Side-chain swaps in a nanobody against a Pseudomonas phage tail assembly chaperone-like protein

The surface this nanobody covers centres on a helix of its target, a phage tail assembly chaperone-like domain-containing protein from Pseudomonas. The helix displays small hydrophobic side chains, a tryptophan and acidic residues, and loops of the target lie alongside it. All structures here are computed, and each effect on binding is a prediction drawn from the modelled interface, with nothing measured.

Target sequence: MPYVQRTESGRIFGQFANLQPGFAEEWIEEGSPELSPIDPDQLALAERVWRDGELVAVMWLRERHRDQLEIEAPTTLTGEQFKELLVYMQALRDWPQSPDFPASQHRPISPTWLAGQIE

Starting nanobody: QVQLQESGGGLVQAGGSLRLSCAASGSISSSDMNGWYRQAPGKQRELVAVIYRRVINYADSVKGRFTISRDNAKNTVYLQMDSLRPEDTAVYYCNAQNLTYGYPNYWGQGTQVTVSS

Predicted structure:
Amino acid sequence: MPYVQRTESGRIFGQFANLQPGFAEEWIEEGSPELSPIDPDQLALAERVWRDGELVAVMWLRERHRDQLEIEAPTTLTGEQFKELLVYMQALRDWPQSPDFPASQHRPISPTWLAGQIE
Amino acid sequence: QVQLQESGGGLVQAGGSLRLSCAASGSISSSDMNGWYRQAPGKQRELVAVIYRRVINYADSVKGRFTISRDNAKNTVYLQMDSLRPEDTAVYYCNAQNLTYGYPNYWGQGTQVTVSS
Repeated sequence: MPYVQRTESGRIFGQFANLQPGFAEEWIEEGSPELSPIDPDQLALAERVWRDGELVAVMWLRERHRDQLEIEAPTTLTGEQFKELLVYMQALRDWPQSPDFPASQHRPISPTWLAGQIE
Repeated sequence: QVQLQESGGGLVQAGGSLRLSCAASGSISSSDMNGWYRQAPGKQRELVAVIYRRVINYADSVKGRFTISRDNAKNTVYLQMDSLRPEDTAVYYCNAQNLTYGYPNYWGQGTQVTVSS
């Protein structure tokens, strides 16, 4: 439930739980539109860029695995790792349809081994 | 601890160009997601451009006129703004989202861009 500080143009740039004498004495009710400075549609755009960047970063792992199978070479990923990769890629494709979208703290979680492969 | 600092704003006539810079200090890395946002008086802050890995997207209102880029060696993100219009007048903020530990966002203090007709 914040007390706010505004610029001369009226934009909120400071929020405080308690009154700040001399610079933040205006109380604004929690949930006010003025306390939500970013359009949700714009957050969704940023989340789609994140999702697409993740897919681009891992696509080569899927292609390498399939190429290795095609030439009958030993695969770098295990079959289990490859399955986990495909599950993650599908979760990424489905992210915009999630009820948690676009909250970034609820993004699909990558397999723990993946970071070591994409550097 | 982590700071973002915008520069390059100012007053420019319509049709002109400006290049904004955002220098990062601390633990911000080139693998983070970077963006430019703007806020005009009386409006919500809106996305202008965002870059993550090799993926870039722009707000429809700036496509073809603005270009986001970054120089990993200088730890700096740029916004090249061409064909500026009066409606581009706003405070421009750079953003970095760290992709660890709950995805915290870091914001610069903003730089004013004013486009006169």

Residues are numbered sequentially along each chain, without an antibody numbering scheme. At the start, the binder's CDR2 lies along the target helix between L45 and A57, joined by M33 from CDR1 and L47 from the framework. The binder's Y37, R45 and W107 gather around target I38, while CDR3 reaches target Q105 and R107. Each variant is made from the current lead, the best design so far, and is compared with it.

1. What does M33V+Y52L, in CDR1 and CDR2, do to the starting design? It is predicted to weaken binding greatly. Binder M33 originally rests against target A46 and W50, while binder Y52 covers target W50, G53 and E54 and hydrogen-bonds to E54. The variant cannot be placed reliably on the target. Both swaps shrink side chains that meet the same tryptophan, so lost hydrophobic coverage is a plausible cause, though their separate effects are unknown. Neither is kept.

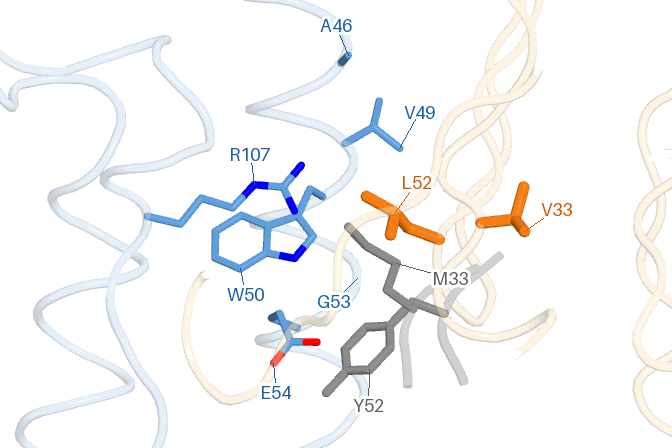
M33V+Y52L near target A46, W50, G53 and E54, with old side chains in gray, new ones in orange and target residues in blue. Throughout, dashed lines are the polar contacts of just the one model drawn; some don't hold up in repeat predictions, and the text doesn't count them.

2. How does V50H+Y103D, in CDR2 and CDR3, compare? It ranks lower, and the starting design stays. In that design, binder V50 meets target V49 and binder Y103 leans on target Q105. The variant has no dependable pose from which to read new contacts. Histidine puts a larger, polar ring at a contact between valines, and aspartate trades a broad aromatic surface for a small charge. Either could be responsible.

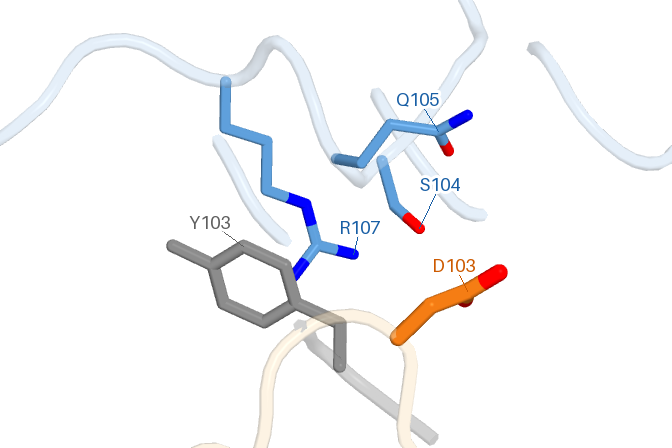
Y103D near target S104, Q105 and R107, with the variant laid onto the earlier design's pose.

3. What happens with V50S alone? Affinity is expected to fall sharply, so the swap is dropped. The model again finds no trustworthy arrangement, and this time a single change accounts for it. Serine is smaller and more polar than valine, making it a poor partner for target V49. Together with the histidine variant, this suggests that binder position 50 needs a compact, nonpolar side chain.

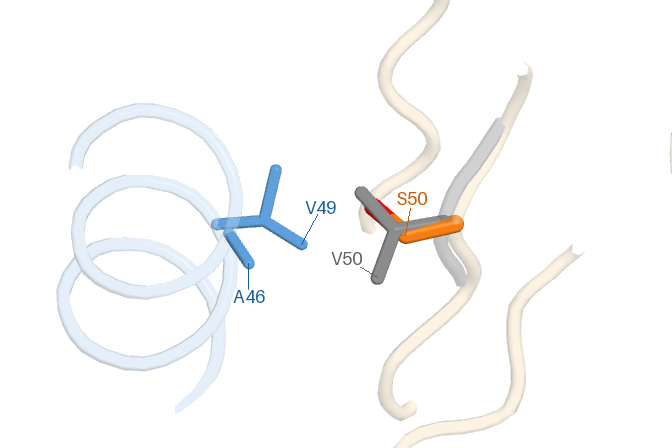
V50S beside target A46 and V49, with the variant laid onto the earlier design's pose.

4. What follows from N57G, at the far end of CDR2? It is predicted to strengthen binding greatly and becomes the current lead. The asparagine sits against target L45 and V49, whereas glycine only grazes V49. Elsewhere, binder V50 gains target A46 and binder Q1 reaches target F23. Removing a polar amide from a hydrophobic patch may let the surrounding residues settle more closely, and glycine's backbone freedom could also help.

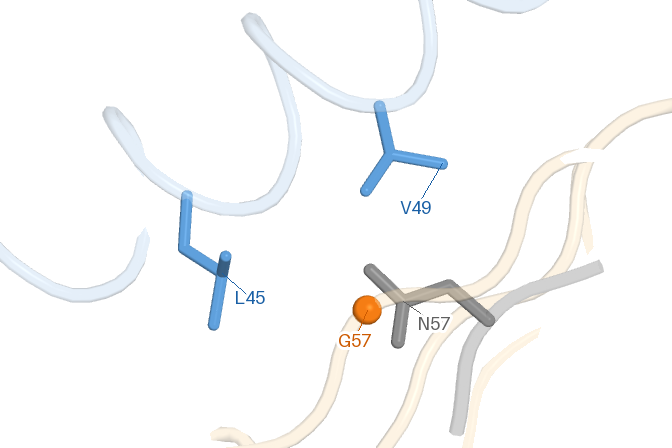
N57G beside target L45 and V49.

5. And if that position takes a leucine, G57L? The variant ranks lower, and glycine stays. Leucine makes only glancing contact with target L45 and V49, and the pose shifts. Binder Y52 gains target V49 and binder L99 gains target A46 and R107, but the binder's M33, Y37 and V50 lose the target's W50, I38 and A46, respectively. Since both a polar and a nonpolar side chain trail glycine, the likely issue at position 57 is room.

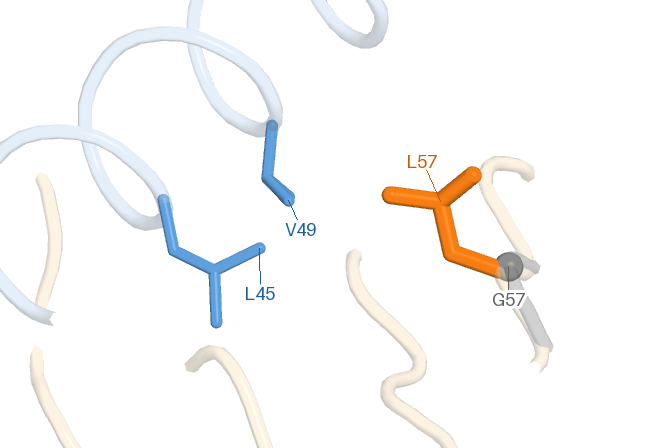
G57L near target L45 and V49, with the old binder laid onto the new pose.

6. What is the effect of N34L+L99Y, in CDR1 and CDR3? The pair is expected to enhance affinity, and both swaps enter the current lead. Binder position 34 has no lasting contact with the target before or after. At position 99, leucine lies against target W50, while tyrosine lies against target R107, and binder R45 also picks up target S36. An aromatic ring suits an arginine neighbour, but leucine 34 could be acting through the nanobody's own structure, so neither swap can take the credit alone.

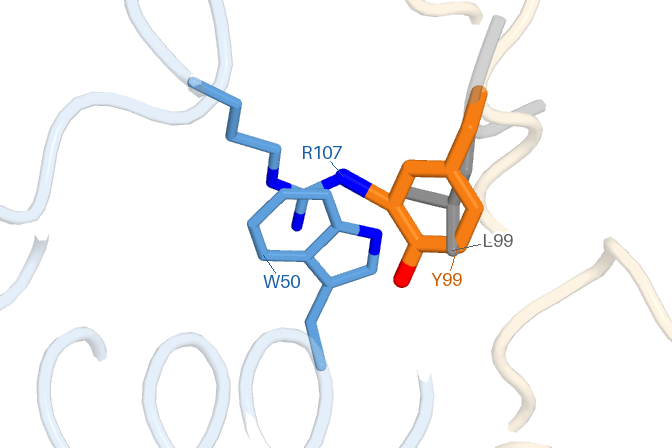
L99Y near target W50 and R107.

7. How does Y106E, in CDR3, fare? It is predicted to weaken binding and is not kept. In the current lead, the tyrosine spreads across target F13, G14 and F16 on a strand. Glutamate finds no stable partner, and the pose moves. Binder P104 loses target F16, binder N105 loses its backbone hydrogen bond with target Q15, and binder R45 leaves target S36. The ring probably anchors this stretch of CDR3 on an aromatic surface that offers little to a carboxylate.

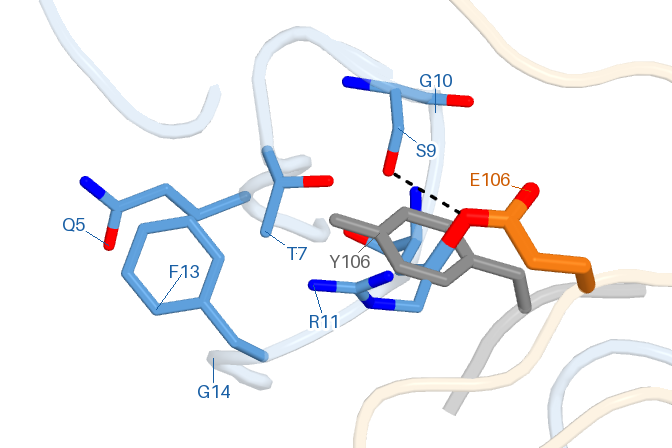
Y106E near target R11, F13 and G14.

8. What does Y101S, also in CDR3, change? It ranks about level with the current lead, which is retained. The tyrosine has no consistent target contact in this design, while the serine forms a backbone-to-backbone hydrogen bond with target Q105. That bond brings no evident gain, and the ring appears dispensable at this stage.

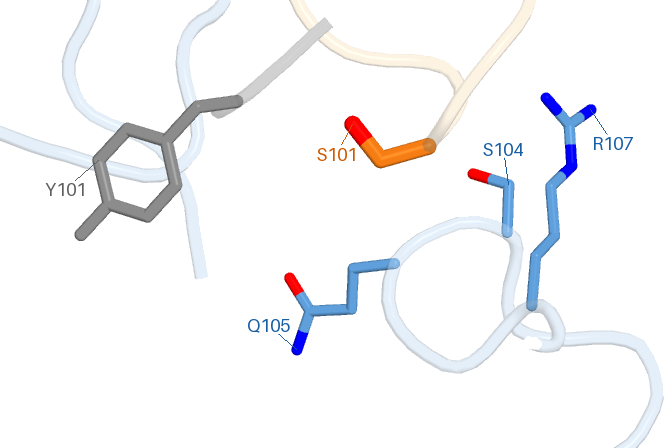
Y101S near target S104, Q105 and R107, with the old binder laid onto the new pose.

9. Where does R53K+G102S, in CDR2 and CDR3, stand? Predicted binding is essentially unchanged, and the pair is set aside. Like arginine, lysine at binder position 53 forms a salt bridge with target E54 and touches target A57. Serine 102 keeps the glycine's backbone hydrogen bond with target A17. The preserved charge and backbone pairing fit the even result.

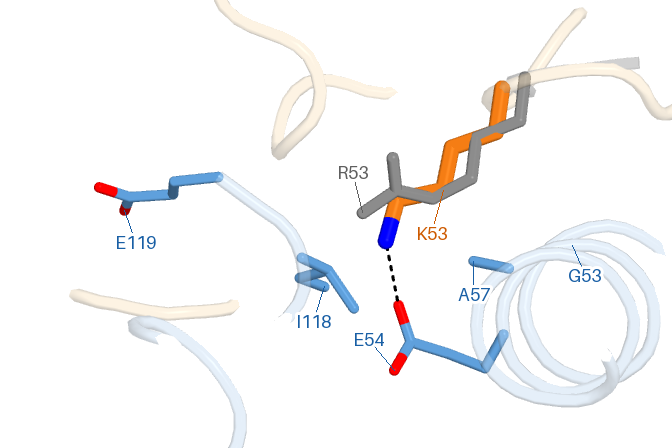
R53K near target G53, E54 and A57.

10. What about R53G+G102I, at the same two positions? This pair is expected to reduce affinity, so the current lead stands. Glycine 53 gives up the salt bridge to target E54 and the contact with A57. Isoleucine 102 loses the backbone bond to target A17, and binder Y106 slips off target F13. Losing the positive charge beside an acidic residue is a reasonable explanation, but a bulky, branched residue in CDR3 may contribute.

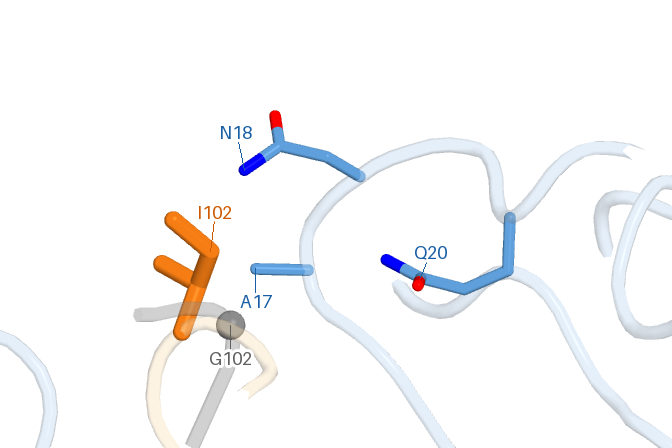
G102I near target A17, N18 and Q20.

11. How does S30T+G102V, in CDR1 and CDR3, come out? It ranks roughly the same and is not adopted. Binder S30 only brushes target E119, and threonine makes no regular contact. Valine 102 exchanges the backbone bond to target A17 for contact with target S104. The A17 bond therefore seems expendable, which points toward R53G as the costlier swap in the previous variant, without proving it.

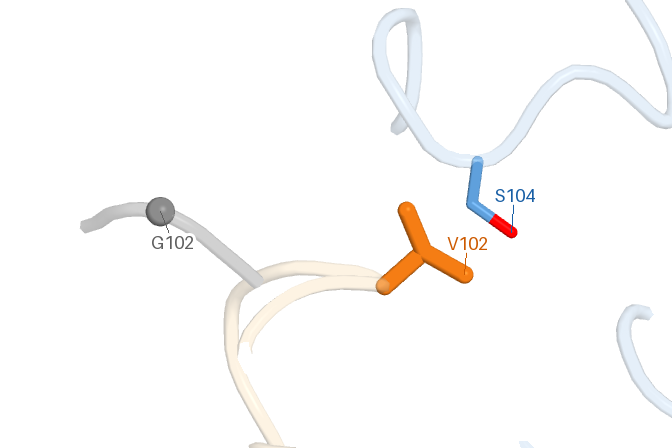
G102V near target S104, with the old binder laid onto the new pose.

12. What comes of Y52F, in CDR2? Affinity is expected to stay about the same, and tyrosine remains. Phenylalanine still covers target W50, G53 and E54 but has no hydroxyl to bond with E54. Binder Y106 also loses target F13. The ring's coverage of the helix appears to matter more than the hydrogen bond, a reading consistent with the earlier variant containing Y52L.

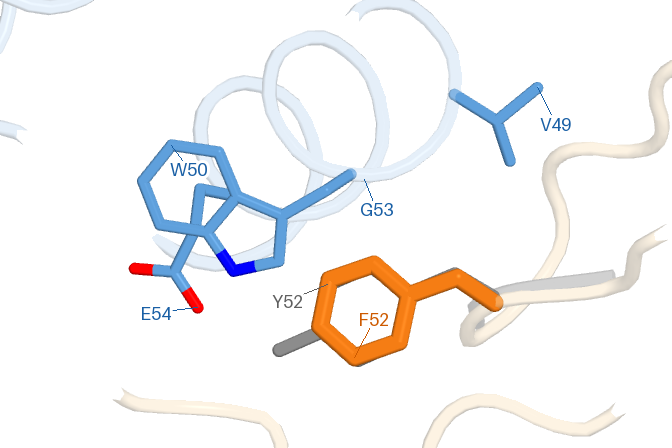
Y52F beside target V49, W50, G53 and E54.

13. What does Y99M do in CDR3? It leaves predicted binding much as it was and is not carried forward. Where tyrosine leans on target R107, methionine contacts target W50 and bonds to R107 through its backbone. Binder Y52 gains target V49, while binder V50 loses target A46. An aromatic ring is apparently unnecessary at position 99.

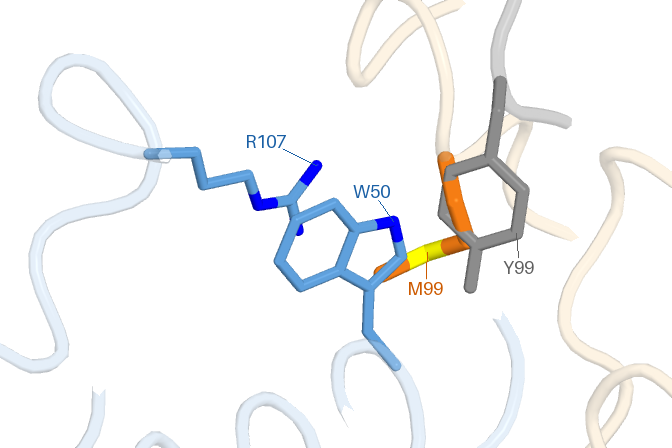
Y99M near target W50 and R107.

14. And the smaller Y99V? It ranks alongside the current lead, which keeps its tyrosine. Valine touches target W50, and its backbone hydrogen-bonds to W50 and R107, while binder Y106 loses target F13. Backbone bonds do not require a particular side chain, which may explain the tolerance here. It also cautions against attributing the gain from N34L+L99Y to the tyrosine ring.

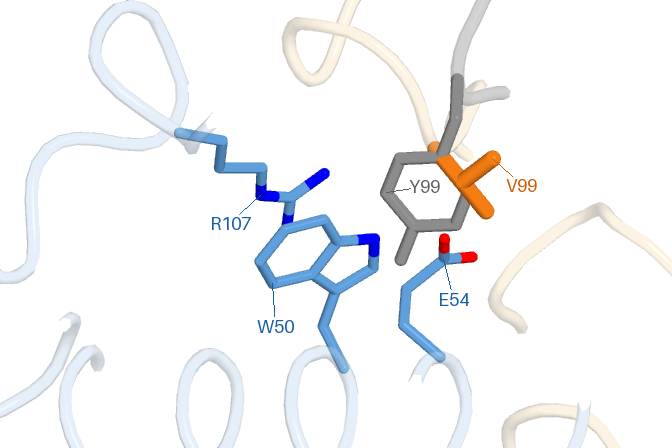
Y99V near target W50, E54 and R107.

15. What results from Y101S+P104K, both in CDR3? No real change in affinity is predicted, and neither swap is kept. Serine 101 skims target N18, and lysine 104 takes over the proline's contact with target F16, probably through its hydrocarbon stem. Binder Y103 gains a backbone bond with target A17 and binder N105 a hydrogen bond to target Q15, while binder Y106 loses target F13. The loop seems to have several comparable ways of lying here.

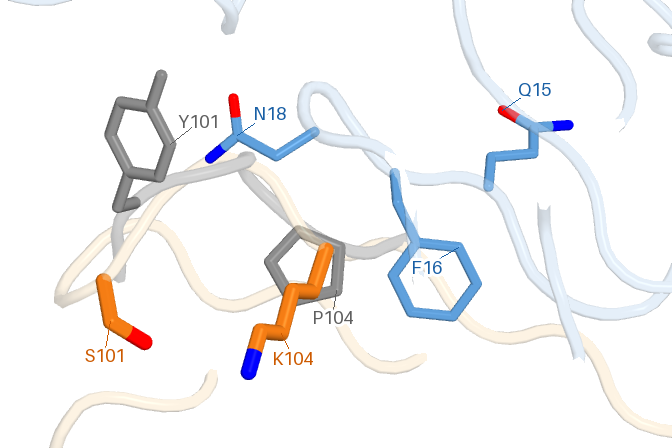
Y101S+P104K near target Q15, F16 and N18.

16. How does V55E, in CDR2, compare? It ranks about equal, and valine stays. Valine meets target V49, D52 and G53. Glutamate retains the last two but places its negative charge close to D52. Repulsion might be expected, and the contacts do not explain why no penalty appears.

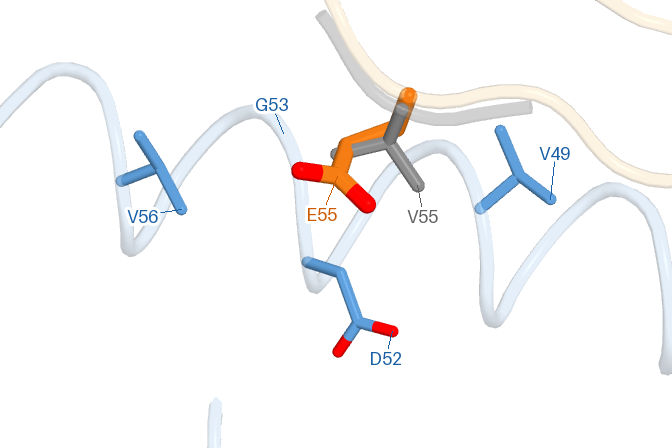
V55E near target V49, D52, G53 and V56.

17. What does S30G+S31R do in CDR1? It is predicted to strengthen binding, and both swaps join the current lead. The two serines make only faint contact with target E119. Glycine 30 makes none, but arginine 31 lies along target I118 and E119 and hydrogen-bonds to the backbone of A115 and I118. Binder R53 gains target G53 and binder Y101 gains target S104 and I109, while binder Q109 loses target R11. Arginine's reach and hydrogen-bond donors suit the target's acidic C-terminal end, making it the likelier contributor, although glycine may help the loop turn.

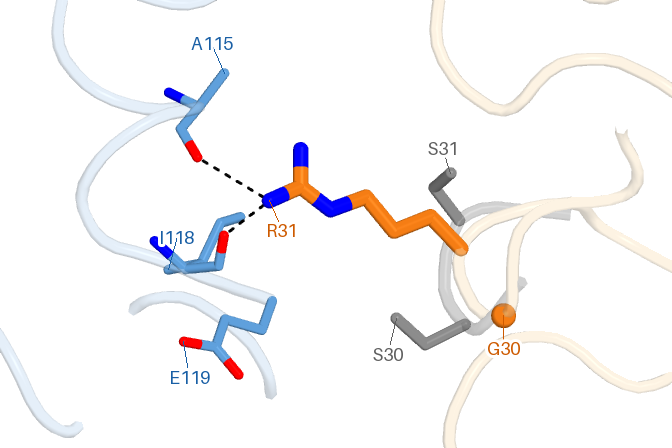
S30G+S31R near target A115, I118 and E119.

18. What is the effect of R31K+T100G, in CDR1 and CDR3? Affinity is expected to drop, and the pair is discarded. Lysine 31 loses the arginine's hydrogen bonds and merely grazes target A115. Glycine 100 gives up the threonine's light contacts with target W50, S104 and R107. Binder Y99 loses its backbone bonds to W50 and R107, and binder Q44 its bond to target P37, despite new binder contacts with target R11, Q15 and A17. Positive charge alone may be insufficient at position 31, but a more flexible CDR3 could also explain the decline.

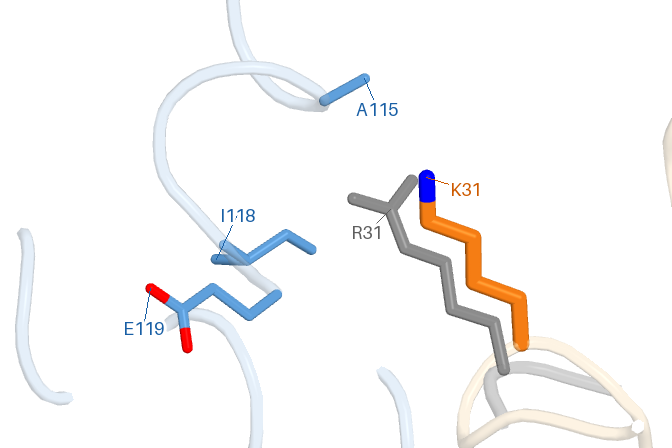
R31K near target A115, I118 and E119.

19. How does Y101D+N105S, in CDR3, fare? It ranks lower, and the current lead is retained. Binder Y101 now contacts target Q105 and I109 and bonds to S104 through its backbone, while binder N105 pairs its backbone with target Q15. Neither replacement holds a contact, and the pose shifts, with the binder's Q1, L47 and Y99 losing the target's F23, A46 and W50, respectively. Serine was tolerated at position 101 before the tyrosine acquired these partners, so the cost could reflect the new setting, aspartate's charge or N105S.

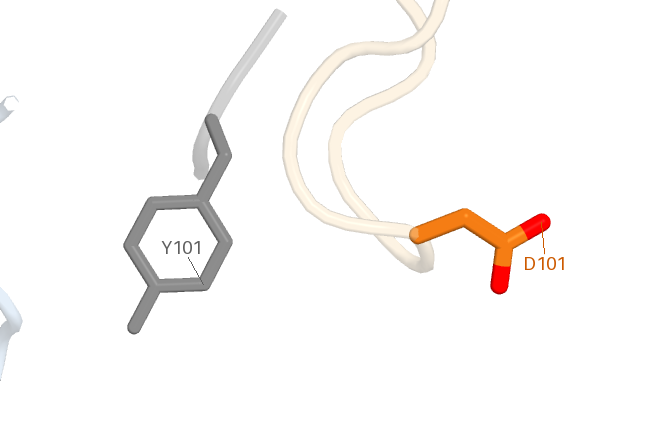
Y101D, with the old binder laid onto the new pose and no target residue close enough to be drawn.

The best design overall comes from variant 17 and carries S30G+S31R+N34L+N57G+L99Y. It ranks far higher than the start, and its interface is predicted with confidence.

Final nanobody: QVQLQESGGGLVQAGGSLRLSCAASGSISGRDMLGWYRQAPGKQRELVAVIYRRVIGYADSVKGRFTISRDNAKNTVYLQMDSLRPEDTAVYYCNAQNYTYGYPNYWGQGTQVTVSS

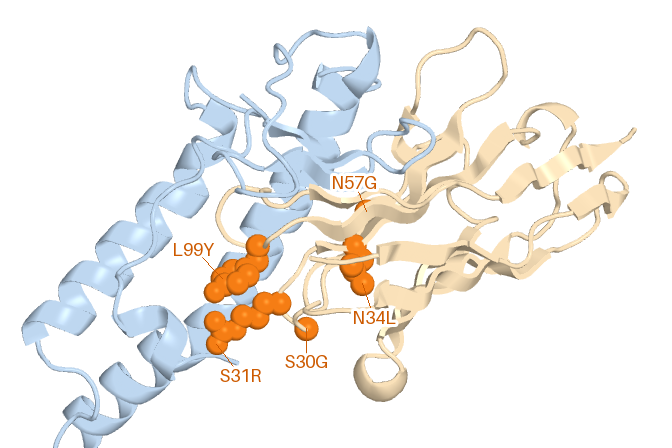
The whole final complex, with the target in pale blue, the binder in pale orange and the side chains that differ from the start as orange spheres.

Against the target helix, the predictions favor a compact hydrophobic valine at binder position 50 and no side chain at 57, each supported by a single swap. They also favor an aromatic ring at 52 and, on evidence from paired swaps, methionine at 33 and a positive charge at 53 facing target E54. Beyond the helix, they favor tyrosine at 106 over the target strand around F16 and, probably, arginine at 31 beside the target's C-terminus. Binder framework residues Y37, L47 and W107 complete the modelled interface but were never varied.

Position 55 accepts glutamate, and position 99 accepts methionine or valine with leucine present at 34. The predictions argue against a polar residue at 50, bulk at 57 and an acid at 106. They also discourage shrinking 33 and 52 together and, less directly, glycine at 53, lysine at 31 and aspartate at 101 or 103.